An arginine extending from one of the target's helices, partnered by another from a nearby loop, gave this site a distinctly positive centre. The target was a Hedgehog/Intein (Hint) domain-containing protein from Acetobacteraceae, possibly a single domain of it, and the starting design was a helical minibinder of 83 residues. All structures and outcomes described here were computational predictions rather than laboratory measurements.

Target sequence: MAHMPSSPAEQPLGRGRIVLTRRGLCTVLAEEGNSLVLCPIHEAPALTHRADIPLTWRDELILGLKQNAVVRAIPFLKQRQAVTPQPASLSAFTLTQLRLRTHRELQVNALESDRLPFFSGRHARNRLHATHVS

Starting design: KKKKKEKKILKKMKKLMAELISLAEKYRRVSGGERKKILRKMRKKLKKLRRLFSRFFSEDWSEEADLFMVFILKFARFLSNAR

Here is the predicted structure of the unmutated complex.
């Protein structure tokens, strides 16, 4: 009768779920099939960004972050199998702010340029520069 | 009345999505200068789709809104990599 799901990839993670990626902690903003829309979480980022949303005290406590943590409303895609779910989720308040700000960022980028910052070619130049570090 | 306007906008968004899929399929079949023309068309249509999505779906938590968000980001990634 009962057939056990064989992997975590078959169950939805849920919006706001915290996941670990190669780039660090992220939260799930949207989920469709095997695709996740993620937003990164930064602790005390050296460079601030207009799309940064400060985490609440409760978010920071739950995530084990010290202070000045933000979630950056700059979404990117990952496959479900490329993340490691954490036993934590963003508060509903922070998740709501993140969703609204991400929509605003999507609209702003469409109006200012056809280029989306999430997919620019700047990575190639940064990579070349990094290989010349003496 | 509000529901009728929202249905009209959703229909436009679904049409844009279908057109983008069709253009992406054509892009795979062509080469050279024809690709640049198709890329320009895809960028214009994606810009329209992003504008409608952000304007009318910013407070929508439905599975359909997630579908559009994933689609938009997948297509933006495709266009970024196609240069």

In the starting model, binder Asp66, on the third helix, formed salt bridges with both of these target arginines, Arg99 and Arg15. The preceding binder loop hydrogen-bonded to them through its backbone and carried Trp61. The binder's second helix lay along the target from His103 to Ala110, while its third crossed the target's strands. In each round, a script changed the best design so far.

## Round 1: positions 65, 74 and 76

Alanine 65 to serine, lysine 74 to tyrosine and alanine 76 to glutamine together gave a design expected to be a much weaker binder. On the third helix, Lys74 had hydrogen-bonded to target Ser35 and leaned against target Leu77, whereas the alanines had only grazed the target. The variant could not be placed reliably, so its contacts offered no explanation. The starting design was retained.

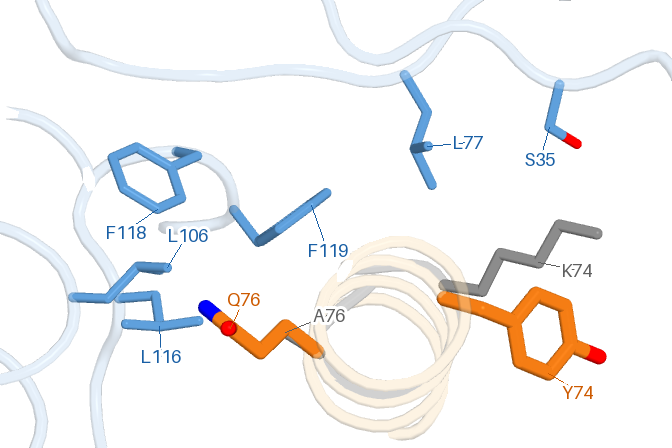
Lysine 74 to tyrosine and alanine 76 to glutamine, overlaid on the earlier pose near target Ser35, Leu77 and Phe119, with old side chains gray, new ones orange and target residues blue. In every panel, a dashed line is a polar contact in that particular model; some don't hold up in repeat predictions, and the text doesn't count them.

## Round 2: positions 51 and 67

Changing arginine 51 to methionine and leucine 67 to alanine was expected to enhance affinity. On the second helix, Arg51 had brushed target Leu111, and Met51 instead settled against target Gln107. On the third, Ala67 maintained the leucine's contact with target Glu32. A flexible, uncharged side chain may have suited the target helix, and a large greasy one may have been unnecessary beside a glutamate, but the contributions were not separated. Both changes were carried forward.

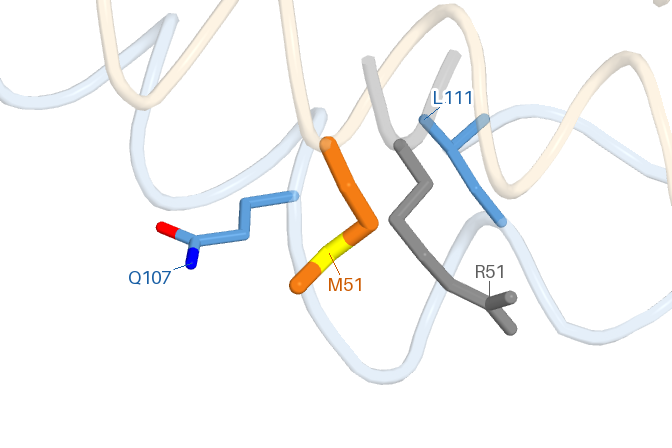
Arginine 51 to methionine, with target Gln107 and Leu111.

## Round 3: position 58

Serine 58 to aspartate came out behind in the prediction. In the binder loop, the serine had rested against target His103, while the aspartate made a backbone hydrogen bond to target Arg99, as did binder Phe57. However, binder Asp66 lost its salt bridge to Arg99, and binder Met69 left His103. The new bonds apparently did not compensate, and the serine stayed.

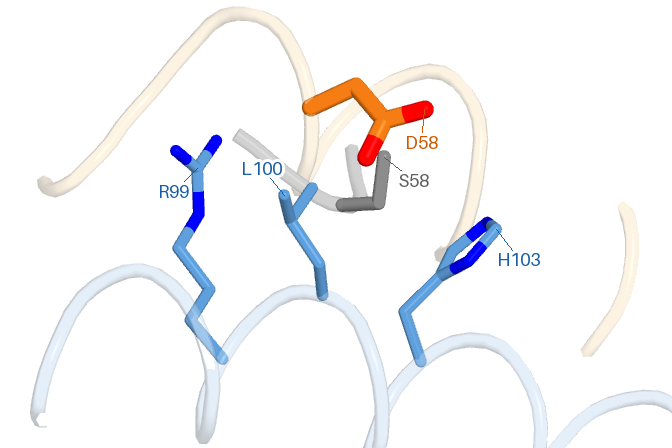
Serine 58 to aspartate, with target Arg99, Leu100 and His103.

## Round 4: position 57

The predicted effect of phenylalanine 57 to tyrosine was negative. This loop residue went from skimming target His103 to lying against it. Meanwhile, binder Ser54 lost its packing with that histidine, and binder Trp61 lost both its backbone bond to target Arg15 and its contact with target Leu95. Accommodating the added hydroxyl may have unsettled the loop. The change was dropped.

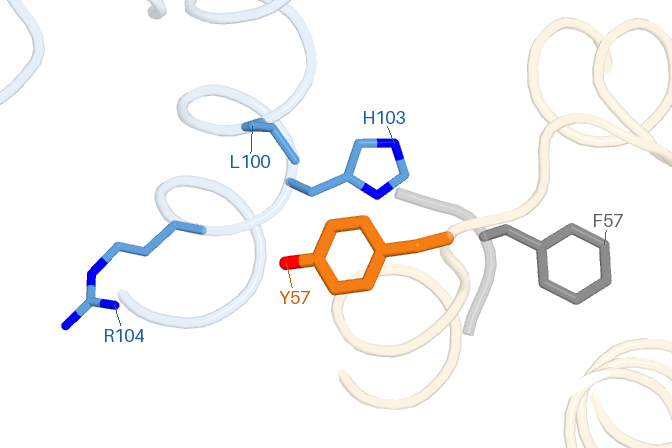
Phenylalanine 57 to tyrosine, with target Leu100, His103 and Arg104.

## Round 5: positions 47, 63 and 70

Lysine 47 to alanine, glutamate 63 to asparagine and valine 70 to alanine were jointly expected to hurt. Position 47 had no persistent contact in either model, position 63 remained at the fringe of target Arg15, and position 70 still met target Glu32. Lost bulk at 70 or lost negative charge near the arginine could have mattered, but the contacts did not explain the result. None was kept.

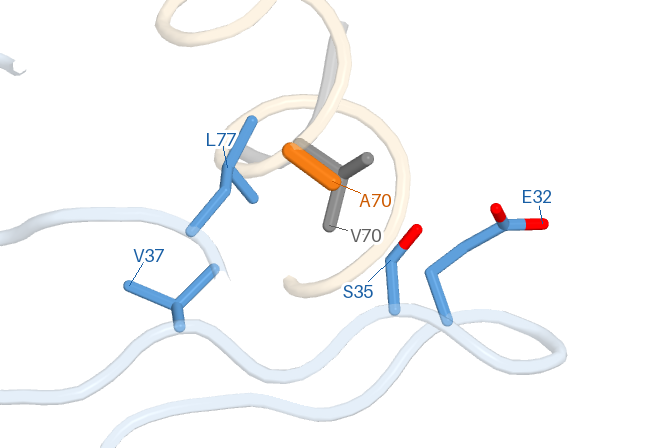
Valine 70 to alanine, with target Glu32, Ser35, Val37 and Leu77.

## Round 6: positions 61, 77 and 83

With tryptophan 61 to tyrosine, arginine 77 to leucine and arginine 83 to asparagine, the design was expected to be a weaker binder. Tyr61 preserved the loop's contacts with target Arg15 and Arg99 but no longer reached target Leu95 and Thr96. Binder position 77 exchanged a glancing contact with target Leu77 for packing with target Phe119, and Asn83 removed a positive charge near target Arg115. The smaller ring at 61 was a plausible, though untested, cause. All three were discarded.

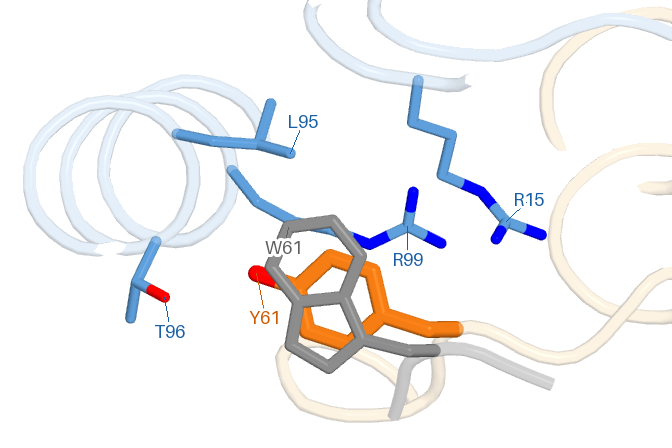
Tryptophan 61 to tyrosine, with target Arg15, Leu95, Thr96 and Arg99.

## Round 7: positions 59 and 66

Glutamate 59 to leucine with aspartate 66 to serine was expected to reduce affinity sharply. Ser66 could hydrogen-bond to target Arg15, but the aspartate's salt bridges and its bond to the backbone of target Glu31 disappeared. Position 59, previously just touching target Leu100, gained a backbone bond to target Arg99 as binder Asp60 lost its own. Removing the arginines' charged partner seemed the likeliest cause, although it was not isolated. The pair was rejected.

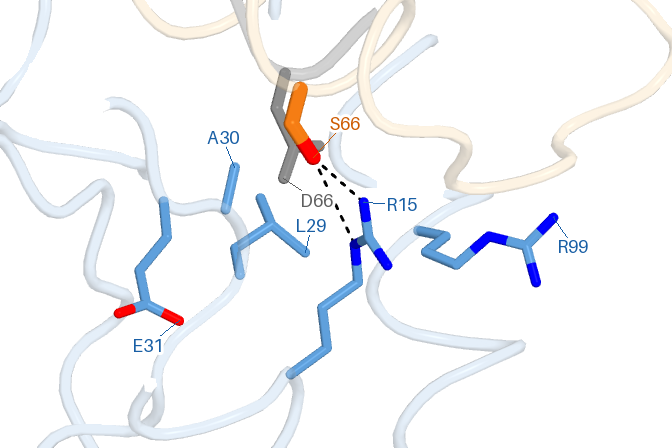
Aspartate 66 to serine, with target Arg15, Ala30, Glu31 and Arg99.

## Round 8: positions 80 and 83

Serine 80 to alanine and arginine 83 to isoleucine left the prediction essentially level. At the binder's C-terminal end, position 80 moved from target Arg115 to target Phe119, which binder Arg77 also came to rest against. Ile83 removed the like charge near Arg115 without finding a partner. This edge appeared tolerant, and the best design so far stood.

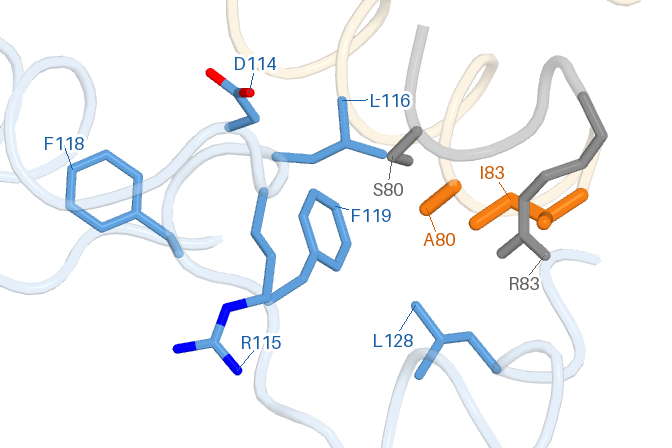
Serine 80 to alanine and arginine 83 to isoleucine, with target Arg115, Phe118 and Phe119.

## Round 9: positions 57, 58 and 65

The combination of phenylalanine 57 to isoleucine, serine 58 to histidine and alanine 65 to valine came out behind in the prediction. His58 spread across target Arg99, Leu100 and His103, while Ile57 withdrew and Val65 made only faint contact. Binder Ser54 and Met69 lost their packing with His103, and binder Trp61 lost its bond to target Arg15. Extra bulk may have displaced these neighbours. The changes were set aside.

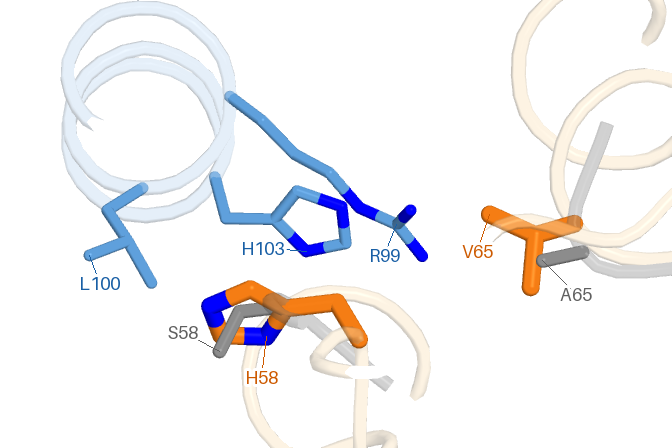
Serine 58 to histidine and alanine 65 to valine, with target Arg99, Leu100 and His103.

## Round 10: positions 58 and 63

Serine 58 to leucine, paired with glutamate 63 to isoleucine, was expected to hurt. Leu58 reached target Leu100 as well as His103, and Ile63 stayed marginal to target Arg15. Binder Met69 again parted from His103, as it had with aspartate or histidine at 58, suggesting that a small residue there let both sit against the ring. Neither change was adopted.

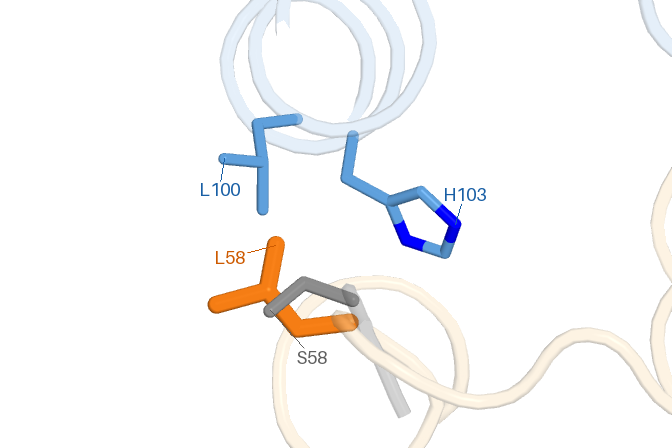
Serine 58 to leucine, with target Leu100 and His103.

## Round 11: positions 63 and 72

For glutamate 63 to glutamine with isoleucine 72 to histidine, the predicted effect was negative. Both third-helix residues remained peripheral: Gln63 grazed target Arg15, Glu31 and Glu32, and position 72 drifted from target Leu116 to Leu106. The binder shifted, gaining some packing but breaking the salt bridge between its Asp66 and target Arg99. Every losing variant at 63 had removed its charge, though always alongside other changes. This pair was also dropped.

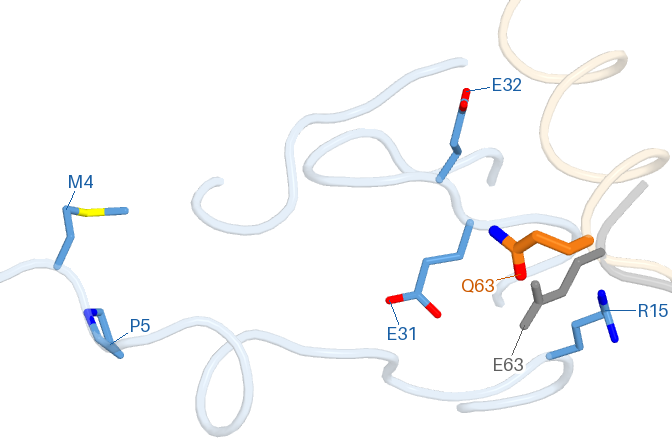
Glutamate 63 to glutamine, with target Arg15, Glu31 and Glu32.

## Round 12: position 73

Leucine 73 to methionine was expected to make little difference. From the third helix, the methionine kept the leucine's contacts with target Val37, Pro75 and Leu77 and extended to Phe76, Phe118 and Phe119. This nonpolar patch seemed to accept either side chain, and the wider reach brought no predicted benefit. Leucine remained.

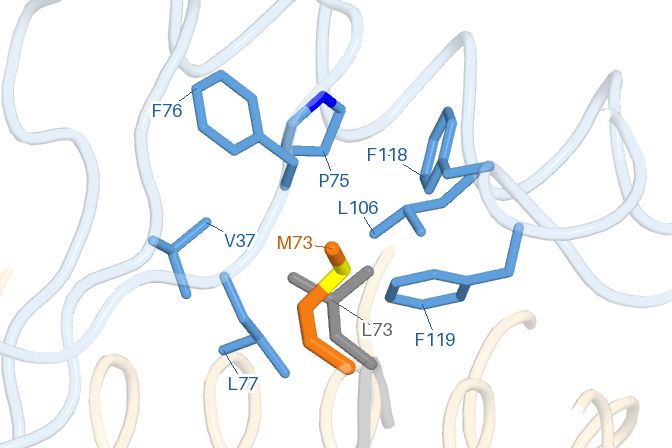
Leucine 73 to methionine, with target Val37, Pro75, Leu77, Phe118 and Phe119.

## Round 13: position 62

Serine 62 to glutamate produced what was expected to be a far weaker binder. The glutamate retained the loop's backbone bond to target Arg15 and added salt bridges to Arg15 and Arg99. Yet the binder moved, and despite some new contacts, its Ser54 and Ser58 lost their packing with target His103 and its Asp60 lost the bond to Arg99. With binder Asp66 already serving both arginines, another carboxylate may have drawn the loop out of position. Serine was kept.

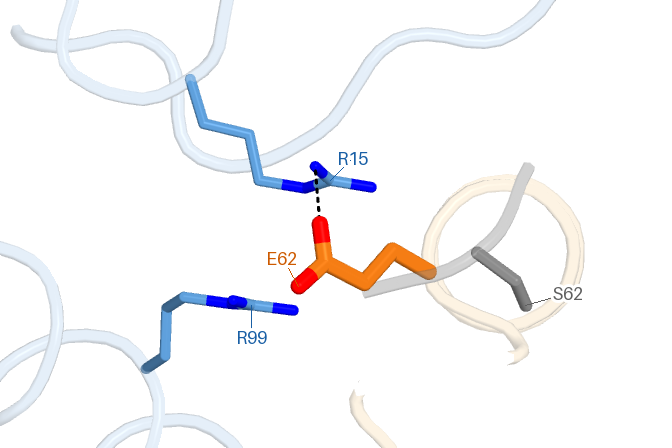
Serine 62 to glutamate, with target Arg15 and Arg99.

## Round 14: positions 54, 65 and 79

Together, serine 54 to glutamate, alanine 65 to serine and leucine 79 to alanine were expected to reduce affinity. On the second helix, Glu54 added target Arg104 to the serine's contacts with His103 and Gln107, and binder Ser65 hydrogen-bonded to target Arg99. Position 79 stayed clear of the target, so any cost there may have involved the binder's own fold. The contacts did not account for the decline, and the changes were discarded.

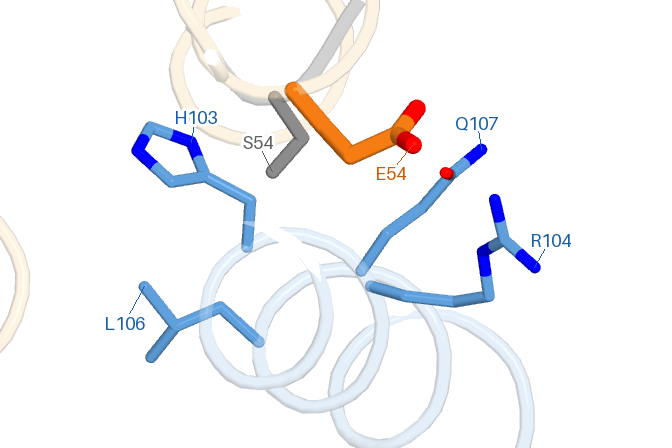
Serine 54 to glutamate, with target His103, Arg104 and Gln107.

## Round 15: position 43

Arginine 43 to valine was expected to help. The arginine, on the second helix, had lain against target Asp114 without forming a salt bridge. The valine made no lasting contact, while binder Ser54 gained one with target Leu106. Shortening the side chain may have let the helix settle, although the contacts gave only thin support for this. Val43 joined the best design so far.

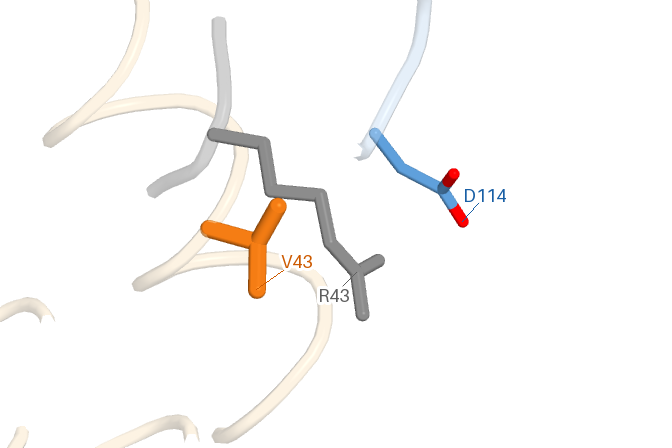
Arginine 43 to valine, with target Asp114.

## Round 16: positions 47, 50 and 76

A design combining lysine 47 to alanine, arginine 50 to threonine and alanine 76 to glutamine came out ahead in the prediction. Ala47 now met target Ala110, and position 50 moved from target Asn109 and Pro117 to Leu106 and Ala110. Gln76 only brushed Leu106. As the binder shifted, its Ser54 hydrogen-bonded to the backbone and side chain of target His103, and its Arg83 to target Ser113, although some packing with target Leu106 and Thr96 was lost.

Shorter side chains plausibly allowed the helices to sit closer. Ala47 and Gln76 had each appeared in a losing combination, showing how little a grouped result said about one member. All three were carried forward.

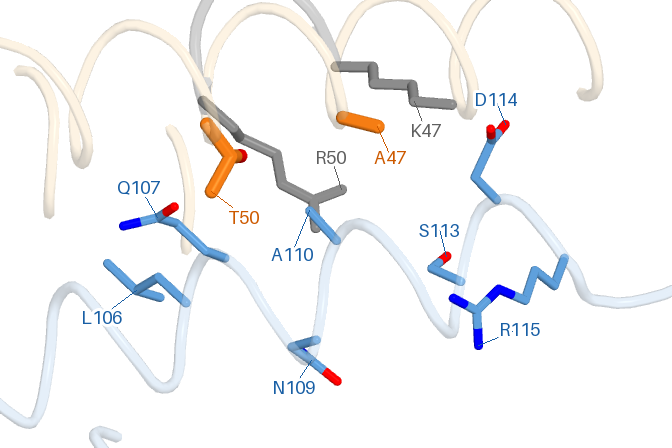
Arginine 50 to threonine and lysine 47 to alanine, with target Leu106, Asn109 and Ala110.

## Round 17: position 74

The predicted effect of lysine 74 to arginine was neutral. The arginine kept the hydrogen bond to target Ser35 but gave up contact with target Leu77. Elsewhere, binder Val43 met target Ser113 while binder Arg83 lost its bonds to it. Either long, basic donor seemed adequate, and lysine stayed.

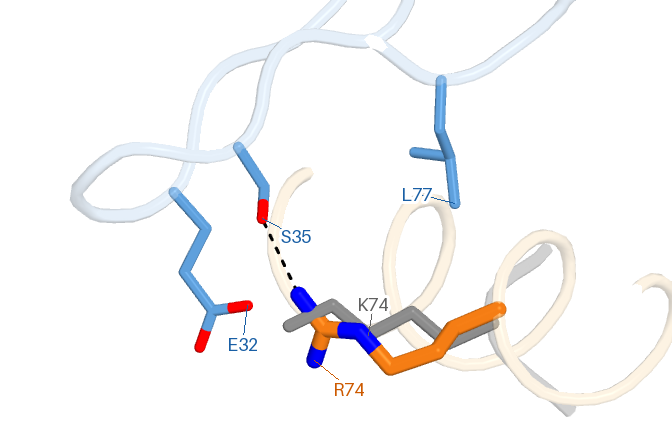
Lysine 74 to arginine, with target Glu32, Ser35 and Leu77.

## What the target asked of a binder

The best design overall came from round 16. It carried Val43, Ala47, Thr50, Met51, Ala67 and Gln76, had a confidently modelled interface, and was expected to be a much stronger binder than the start.

Final design: KKKKKEKKILKKMKKLMAELISLAEKYRRVSGGERKKILRKMVKKLAKLTMLFSRFFSEDWSEEADAFMVFILKFQRFLSNAR

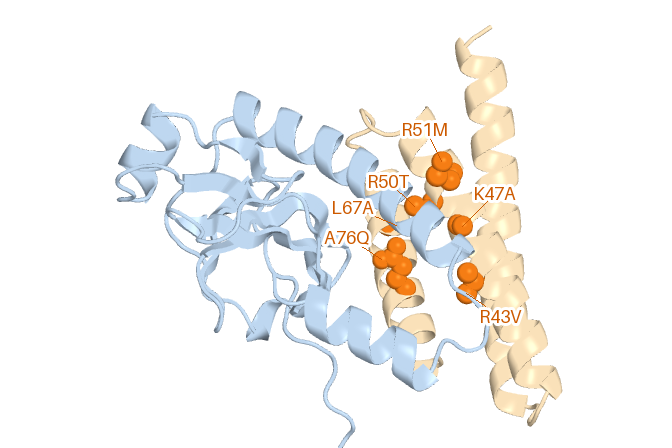
The final complex, with the target pale blue, the binder pale orange and side chains that differ from the start shown as orange spheres.

At the centre, the predictions favored an aspartate at binder position 66, bridging target Arg15 and Arg99, and a broad aromatic ring at 61, reaching target Leu95. They favored small serines at 54, 58 and 62, with binder Ser54, Ser58 and Met69 gathered around target His103 and the loop backbone bonded to the arginines. Against the target's strands, leucine or methionine served at 73, and lysine or arginine at 74. Along the second helix, the favored designs replaced long, basic residues with uncharged ones: compact at 43, 47 and 50, and methionine at 51.

The predictions argued against extra acids at 58 or 62, larger residues at 58, tyrosine at 57 and, less certainly, removing the charge at 63. New contacts generally brought no predicted gain when they disturbed the existing arrangement around target Arg15, Arg99 and His103.